# Substitutions in a minibinder against a DUF2478 domain-containing protein

The target was a DUF2478 domain-containing protein from unclassified Betaproteobacteria.

Target sequence: MEGDIMKRKFQLLPGVVQVSLEHGETPVDIVPVLSDAAKLARAKRRQDLLVVSGLGDPATSQAVSTAIEEIYALGAPPPFRIAFVACMLPQYNVYHFAERYAQRFGIVAKVLVSLRDAKDWLGLREDLRSAVVQR

Starting binder sequence: SEKEEAEKRFLKFLLKELKKNGFSKEQIKIVIEIFKNLFRALFEGDEEAEFKAFDLFKELKPSLNESFLEAFFKLYFQFQEYVDAFKEEQQ

This is the structural model for those sequences.
């Protein structure tokens, strides 16, 4: 059950695993979700995570710290980048803290306010911009 | 009303702290509006006001350096503590 939900929420992009944190009846536990996203990234040879937060994400410092520690323990190849897309002030604050915390583990994290900005930071939109310009 | 007086007290404190931390006049204007919307969300149950508060925060994007963020979220935590105290008083 847990694996099925995560498979439906994970999207494979060039170099990136995107995970969307759903809005639901219970708060999202980001630790197992981000750990599984990192495992998928390793299995599919992606070095970057794109975490799209939602209204059900409580975004606590303890949870994001634990998630970062678990990602580090997997031995993901550095540099490993994590883009967090916040949709609320509490999430932005927590994921901003995560930028500094991740640095301790050689993980480059950044909080952004939109999916567009996150894709720009990860270099995904360069391919789309090139395709559009070729018109 | 009690809610209106609580909001006025916090906004007065907020303005004082923003000036103390060296926020520009334009930054102060936007931050005051962010917290006004947070109070509407709290006191009127206005879910759109919560999203508007984040939209206003996004307008500060050119100002979102480390010093600004540290000061802003310190005030945000003080707001949360203030709200918690208000809720306990209402019980």
């Amino acid at each position: 059950m847990e694996g099925d939900i995560m498979k439906r929420k994970f999207q494979l992009l060039p170099g990136v695993v995107q995970v969307s944190l759903e809005h639901g009846e219970t708060p999202v536990d980001i630790v197992p979700v981000l750990s599984d996203a990192a495992k998928l990234a390793r299995a599919k040879r992606r070095q970057d995570l794109l975490v799209v937060s939602g209204l059900g994400d409580p975004a606590t410092s303890q949870a994001v710290s634990t998630a970062i520690e678990e990602i580090y323990a997997l031995g993901a190849p550095p540099p490993f980048r994590i883009a967090f897309v916040a949709c609320m002030l509490p999430q932005y604050n927590v994921y901003h803290f995560a930028e500094r915390y991740a640095q301790r583990f050689g993980i480059v994290a950044k909080v952004l306010v939109s999916l567009r900005d996150a894709k720009d930071w990860l270099g995904l939109r360069e391919d789309l911009r090139s395709a559009v310009v070729q018109r | 009303s009690e809610k209106e007086e609580a909001e006025k007290r916090f906004l007065k404190f907020l303005l004082k702290e923003l000036k103390k931390n060296g926020f520009s006049k334009e930054q102060i204007k936007i931050v005051i509006e962010i917290f006004k919307n947070l109070f509407r969300a709290l006191f009127e149950g206005d879910e759109e006001a919560e999203f508007k508060a984040f939209d206003l925060f996004k307008e500060l994007k050119p100002s979102l350096n480390e010093s600004f963020l540290e000061a802003f979220f310190k005030l945000y935590f003080q707001f949360q503590e203030y709200v918690d105290a208000f809720k306990e008083e209402q019980q």

All structures and binding effects described here came from computational prediction, and none was measured.

## Candidate 1: Leu69Lys

Leu69Lys, in the binder's fourth helix, was predicted to be severely damaging. In the starting design, which served as the baseline, Leu69 lay against the rings of target Tyr92 and His96. With lysine there, the binder could not be placed reliably on the target. Trading a branched hydrocarbon for a flexible, charged chain may have weakened this packing in the starting context.

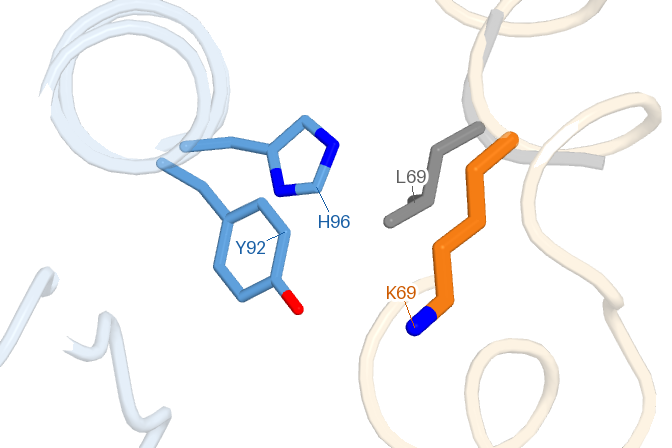
Leu69Lys is laid onto the baseline pose near target Tyr92 and His96, with the old side chain gray, the new one orange and target residues blue. Only one of the repeated predictions is pictured each time, with dashes for its possible hydrogen bonds; the text counts only contacts that most of the models share.

## Candidate 2: Leu14Ala, Glu70Asp and Phe73His

Together, Leu14Ala, Glu70Asp and Phe73His were expected to hurt badly. Binder Leu14, in the first helix, and Glu70, in the fourth, had made no consistent target contact, whereas Phe73 had rested against target Leu89, Tyr92 and Asn93. No dependable pose emerged. A more polar ring beside Leu89 was a plausible cause, although the three substitutions could not be separated.

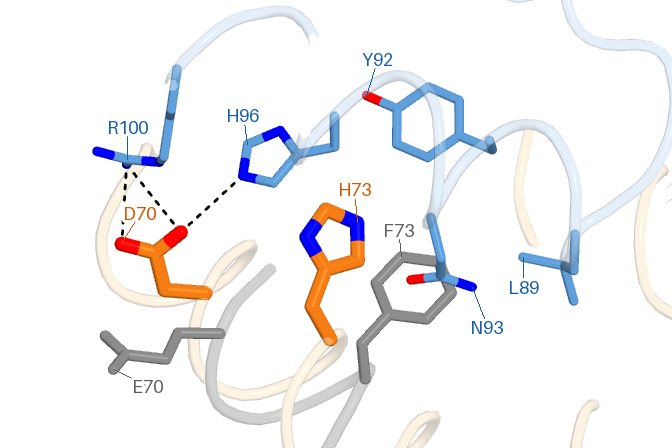
Phe73His and Glu70Asp are shown with target Leu89, Tyr92, Asn93, His96 and Arg100.

## Candidate 3: Glu50Gln

Glu50Gln, in the binder's third helix, was predicted to be tolerated, with essentially no change. Glutamine touched target Met88 just as glutamate had. The two side chains are nearly the same shape, so this contact apparently did not depend on the negative charge. With no gain, the starting design remained the baseline.

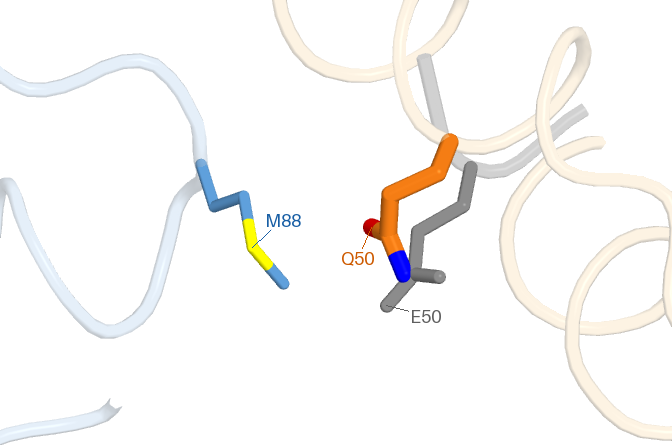
Glu50Gln is shown beside target Met88.

## Candidate 4: Glu70Asp, Phe73His and Tyr76Phe

The combination of Glu70Asp, Phe73His and Tyr76Phe was predicted to be highly damaging. All three lay in the binder's fourth helix, where Phe73 and Tyr76 had both covered target Leu89. The modelled complex became too uncertain to assign new contacts. This candidate shared Glu70Asp and Phe73His with candidate 2, which cast suspicion on that pair and left the effect of removing the Tyr76 hydroxyl unknown.

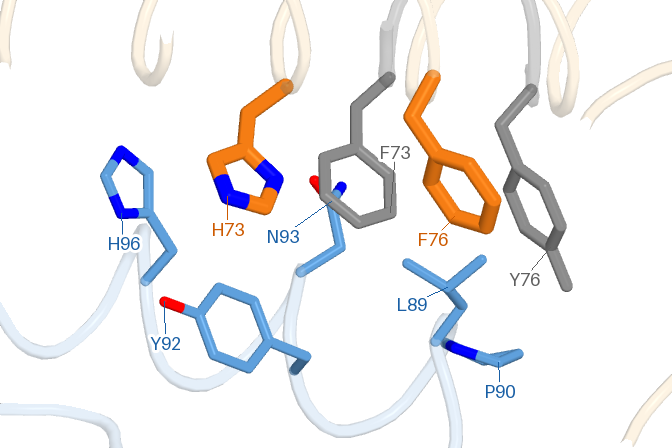
Phe73His and Tyr76Phe are shown with target Leu89, Pro90, Tyr92, Asn93 and His96.

## Candidate 5: Lys61Phe

Lys61Phe was expected to hurt considerably. Lys61, in the binder's third helix, had formed a salt bridge with target Asp117, and the variant yielded no trustworthy pose. Phenylalanine cannot pair with a carboxylate, and its rigid ring needs more room across than a lysine chain. Either the lost charge or the added bulk could have been responsible.

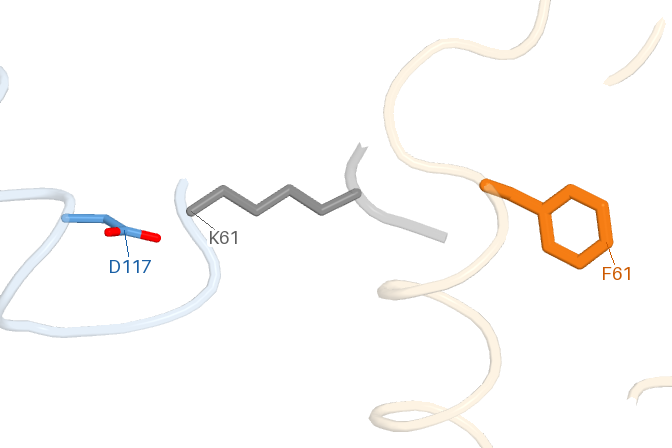
Lys61Phe is laid onto the baseline pose next to target Asp117.

## Candidate 6: Glu50Gln, Glu70Asp and Phe77Ser

Glu50Gln, Glu70Asp and Phe77Ser were jointly predicted to be advantageous. Binder Gln50 kept the contact with target Met88. Asp70 formed a salt bridge with target Arg100, where the longer glutamate had found no lasting partner. Position 77, also in the fourth helix, made no stable target contact as either phenylalanine or serine.

The new charge pair offered a reasonable explanation, particularly as Glu50Gln had been neutral alone, but the removal of the bulky Phe77 could also have mattered. All three substitutions were carried into the new baseline.

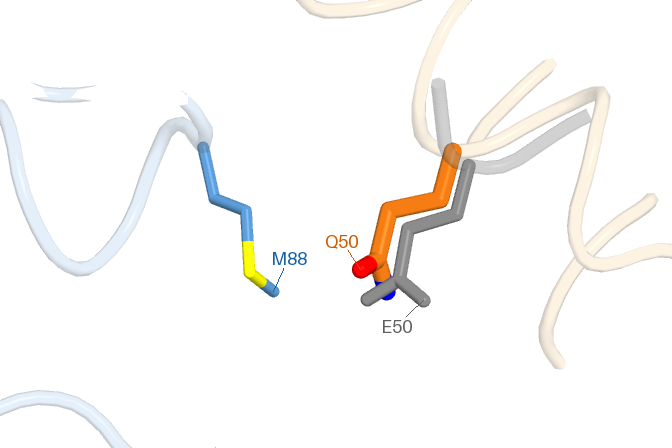
Glu50Gln is shown against target Met88.

## Candidate 7: Phe73His

On its own, Phe73His was predicted to be very damaging. Binder His73 stayed against target Tyr92, reached His96 and hydrogen-bonded to Asn93, but lost the contact that phenylalanine had made with Leu89. Elsewhere on the binder, Asp70 took over from Glu66 in hydrogen bonding to target His96, and Tyr76 came against Asn93.

The new polar contacts evidently did not compensate, perhaps because histidine kept much of the bulk of a ring while giving up hydrophobic packing. This made Phe73His a likely contributor to the losses in candidates 2 and 4.

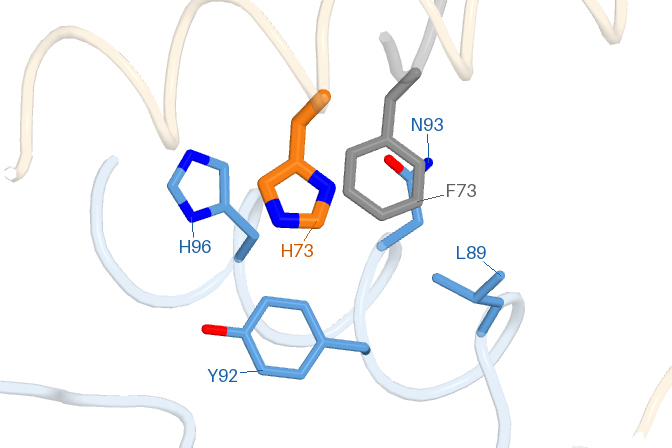
Phe73His is shown among target Leu89, Tyr92, Asn93 and His96.

## Candidate 8: Lys58Gln

A large penalty was predicted for Lys58Gln, in the binder's third helix. Both lysine and glutamine lay against target Val113, so the contacts did not explain the damage. Lysine's longer hydrocarbon stretch or its positive charge may have mattered, and the baseline kept it.

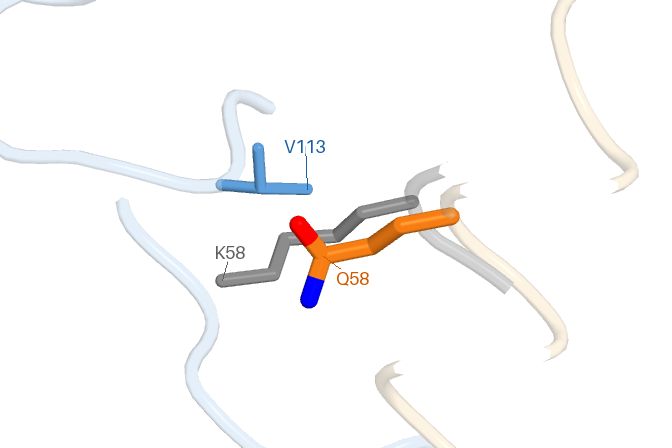
Lys58Gln is shown beside target Val113.

## Candidate 9: Ala53Gly, Leu69Lys and Phe73His

Combining Ala53Gly, Leu69Lys and Phe73His was expected to hurt greatly. In the baseline, binder Ala53 in the third helix only grazed target Leu89, Leu69 leaned on His96, and Phe73 spanned Leu89, Tyr92 and Asn93. No reliable arrangement was found for the variant. Two of these substitutions had already been damaging singly, and glycine tends to destabilize helices, so there were several possible causes.

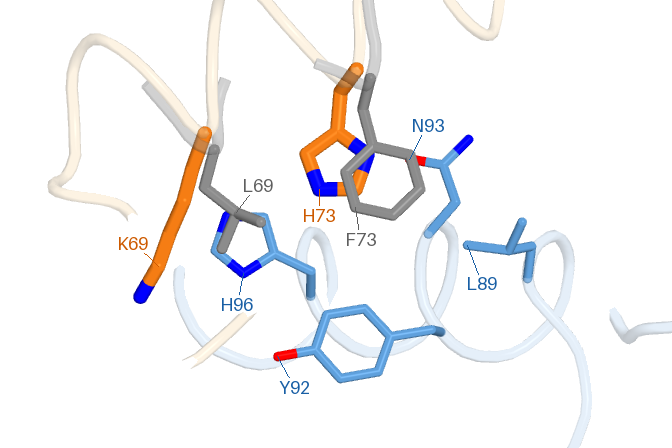
Phe73His and Leu69Lys are laid onto the baseline pose with target Leu89, Tyr92, Asn93 and His96.

## Candidate 10: Lys3Glu, Phe73His and Phe79Leu

Lys3Glu, Phe73His and Phe79Leu were predicted to be strongly damaging as a set, and the binder's placement became uncertain. Neither Lys3, in its first helix, nor Phe79, in its fourth, had consistently touched the target. Phe73His could have accounted for the result, given candidate 7, though effects of the other two on the binder's fold were not excluded.

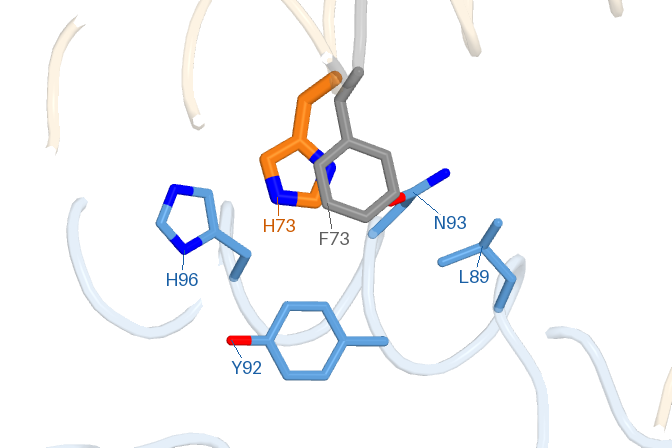
Phe73His is drawn with target Leu89, Tyr92, Asn93 and His96.

## Candidate 11: Lys61Val, Leu69Lys and Tyr76Phe

Lys61Val, Leu69Lys and Tyr76Phe together were expected to help. In this baseline, binder Lys61 had packed against target Tyr92 and hydrogen-bonded to it. Val61 kept the packing and also reached Val113, while Lys69 supplied a hydrogen bond to Tyr92 and stayed against His96. Binder Phe76 extended from target Leu89 to Pro90, a nonpolar pair suited to a ring without a hydroxyl. Binder Phe54 lost its contact with Tyr92.

Leu69Lys had been damaging alone in the starting design, so its effect appeared to depend on context. Possibly it became useful once Lys61 no longer engaged Tyr92. The compact valine may also have fitted where phenylalanine had not. No substitution could be credited individually, and all three entered the baseline.

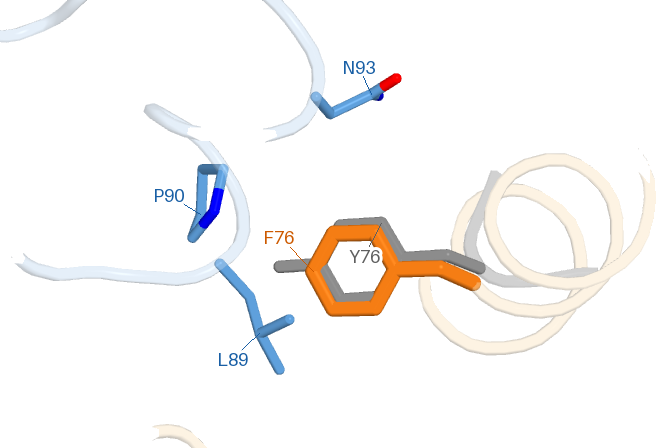
Tyr76Phe is shown with target Leu89, Pro90 and Asn93.

## Candidate 12: Phe51Trp, Val61Gly and Phe73His

Severe damage was predicted for Phe51Trp, Val61Gly and Phe73His in combination. Binder Phe51, in the third helix, had rested on target Leu55, and Val61 on Tyr92 and Val113. The variant had no well-defined pose. Tryptophan might have crowded Leu55, and glycine left no side chain to pack, but the presence of Phe73His prevented a judgment on either.

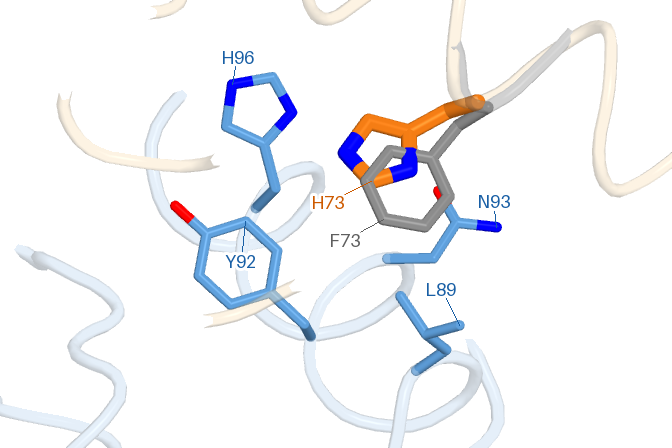
Phe73His is laid onto the baseline pose among target Leu89, Tyr92, Asn93 and His96.

## Candidate 13: Phe51Tyr, Phe54Leu and Lys58Arg

Phe51Tyr, Phe54Leu and Lys58Arg, all in the binder's third helix, were expected to hurt substantially. Phe54 had covered a largely nonpolar patch of target loop and helix made of Ala86, Cys87, Met88, Leu89 and Val113. On either side, binder Phe51 had met target Leu55 and Lys58 had met Val113. No convincing complex was obtained.

Although each exchange was conservative, leucine may have been too small to replace the broad face of Phe54. The added hydroxyl at position 51 and the larger charged group at 58 could also have contributed.

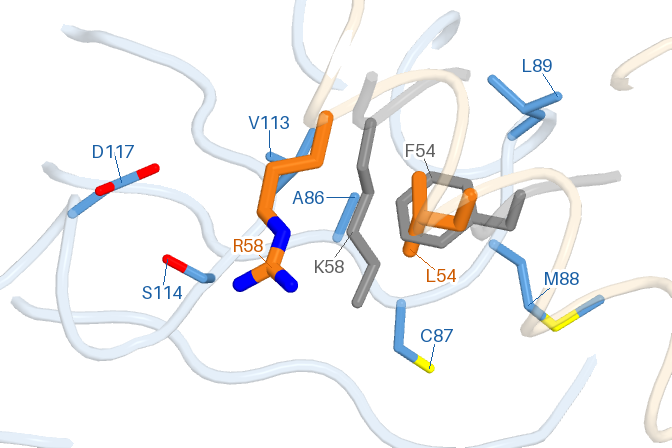
Phe54Leu and Lys58Arg are shown with target Ala86, Cys87, Met88, Leu89, Val113, Ser114 and Asp117.

## Candidate 14: Phe73Ser

Phe73Ser was predicted to be advantageous. Binder Ser73 gave up the ring's packing on target Leu89, Tyr92 and Asn93, and instead hydrogen-bonded to Asn93 and touched His96. Its neighbors adjusted: Ser77 also hydrogen-bonded to Asn93, Phe76 settled against that residue, and Asp70 replaced Glu66 as the hydrogen-bond partner of His96. Binder Lys69 lost its contacts with Tyr92 and His96.

Since serine also abandoned Leu89, that loss alone was unlikely to explain the earlier histidine result. A small side chain may have let the fourth helix sit better against Asn93 and His96. Ser73 joined the baseline.

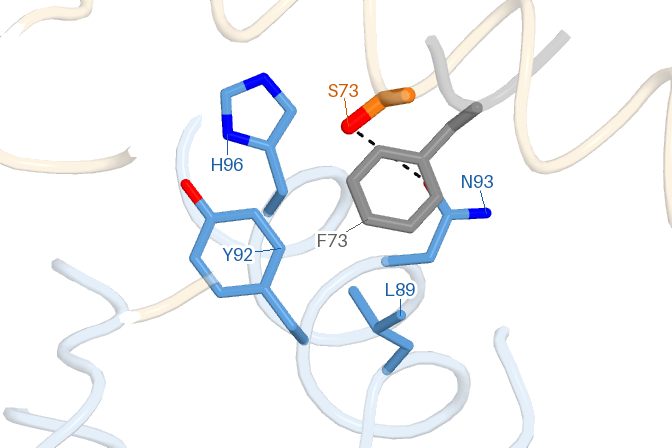
Phe73Ser is shown with target Leu89, Tyr92, Asn93 and His96.

## Candidate 15: Ser73His

Ser73His was expected to hurt. Binder His73 retained the hydrogen bond to target Asn93 and the contact with His96, and added packing on Tyr92 and Asn93. Binder Glu66 also gained a salt bridge with target Arg100. These extra contacts did not account for the poorer prediction. One interpretation was that histidine offered neither the close fit of serine nor the hydrophobic surface of phenylalanine.

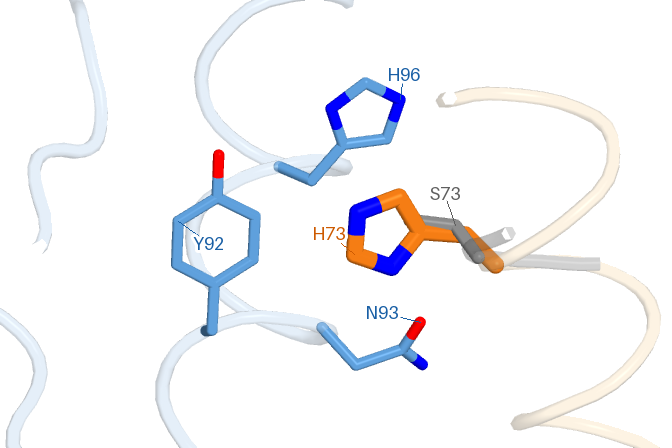
Ser73His is shown beside target Tyr92, Asn93 and His96.

## Candidate 16: Lys58Gln

Applied to the updated baseline, Lys58Gln was again predicted to be highly damaging. Binder Lys58 had still lain against target Val113, and this time the glutamine variant could not be positioned with confidence. The same outcome in two backgrounds strengthened the case for lysine, without revealing whether length or charge mattered more.

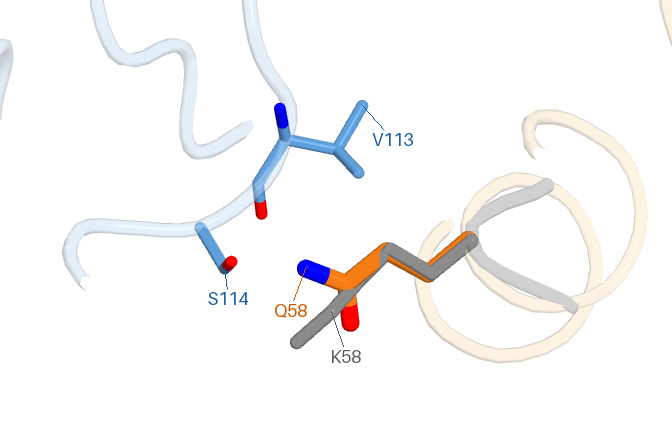
Lys58Gln is laid onto the baseline pose near target Val113 and Ser114.

## Candidate 17: Arg9Lys, Ser73His and Gln78Ala

Arg9Lys, Ser73His and Gln78Ala were together expected to hurt markedly. Binder positions 9, in the first helix, and 78, in the fourth, had no persistent target contact before or after. His73 hydrogen-bonded to target Asn93 and lay against Asn93 and His96. The loss was larger than with Ser73His alone, which hinted at indirect effects of the other substitutions, but the contacts left this unexplained.

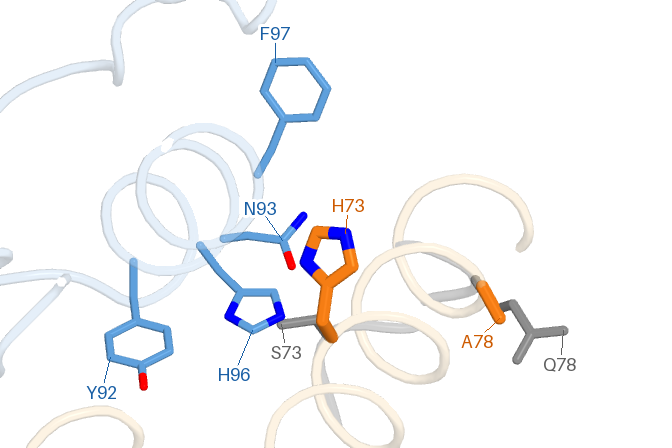
Ser73His and Gln78Ala are shown with target Tyr92, Asn93, His96 and Phe97.

## The resulting design

Candidate 14 was the best design overall, predicted to be far better than the start and modelled with a confident interface. It carried Glu50Gln, Lys61Val, Leu69Lys, Glu70Asp, Phe73Ser, Tyr76Phe and Phe77Ser.

Final binder sequence: SEKEEAEKRFLKFLLKELKKNGFSKEQIKIVIEIFKNLFRALFEGDEEAQFKAFDLFKELVPSLNESFKDAFSKLFSQFQEYVDAFKEEQQ

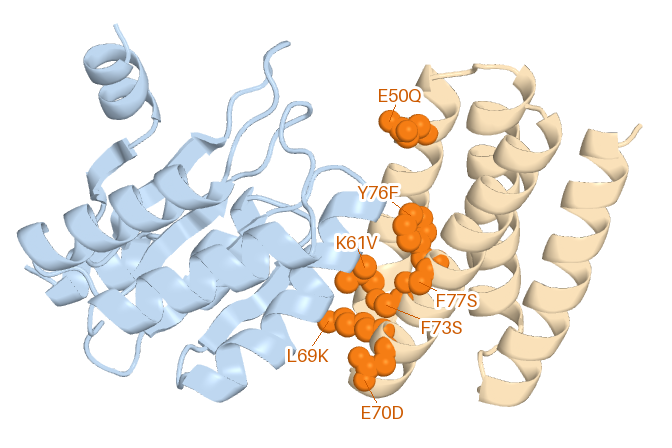
The whole final complex is shown with the target pale blue, the binder pale orange and the side chains that differ from the start as orange spheres.

## What the predictions favored for this target

The predictions favored a hydrophobic enclosure around target Leu89, formed by binder Leu38, Phe54, Phe57, Phe72 and Phe76. Phe54 also covered target Ala86 through Met88 and Val113, Phe57 reached Tyr92 and Val113, and Phe51 met Leu55. These positions appeared to suit large nonpolar side chains, although none was varied alone. Lysine was preferred to glutamine at binder position 58, beside target Val113, while position 50 accepted either glutamate or glutamine against Met88.

Facing target Asn93 and His96, the predictions favored short polar side chains: Ser73 and Ser77 hydrogen-bonding to Asn93, and Asp70 to His96. Only Ser73 was shown to help as a single substitution. Val61 and Lys69 were favored only as part of a group with Phe76. In the final model, binder Lys69 sat near target Lys110 and binder Glu66 near target Glu99, like-charge pairings that may have been liabilities.

The clearest substitutions to avoid were histidine at binder position 73 and glutamine at 58. The predictions also disfavored phenylalanine at 61, lysine at 69 introduced alone into the starting design, and changing Phe51, Phe54 and Lys58 together.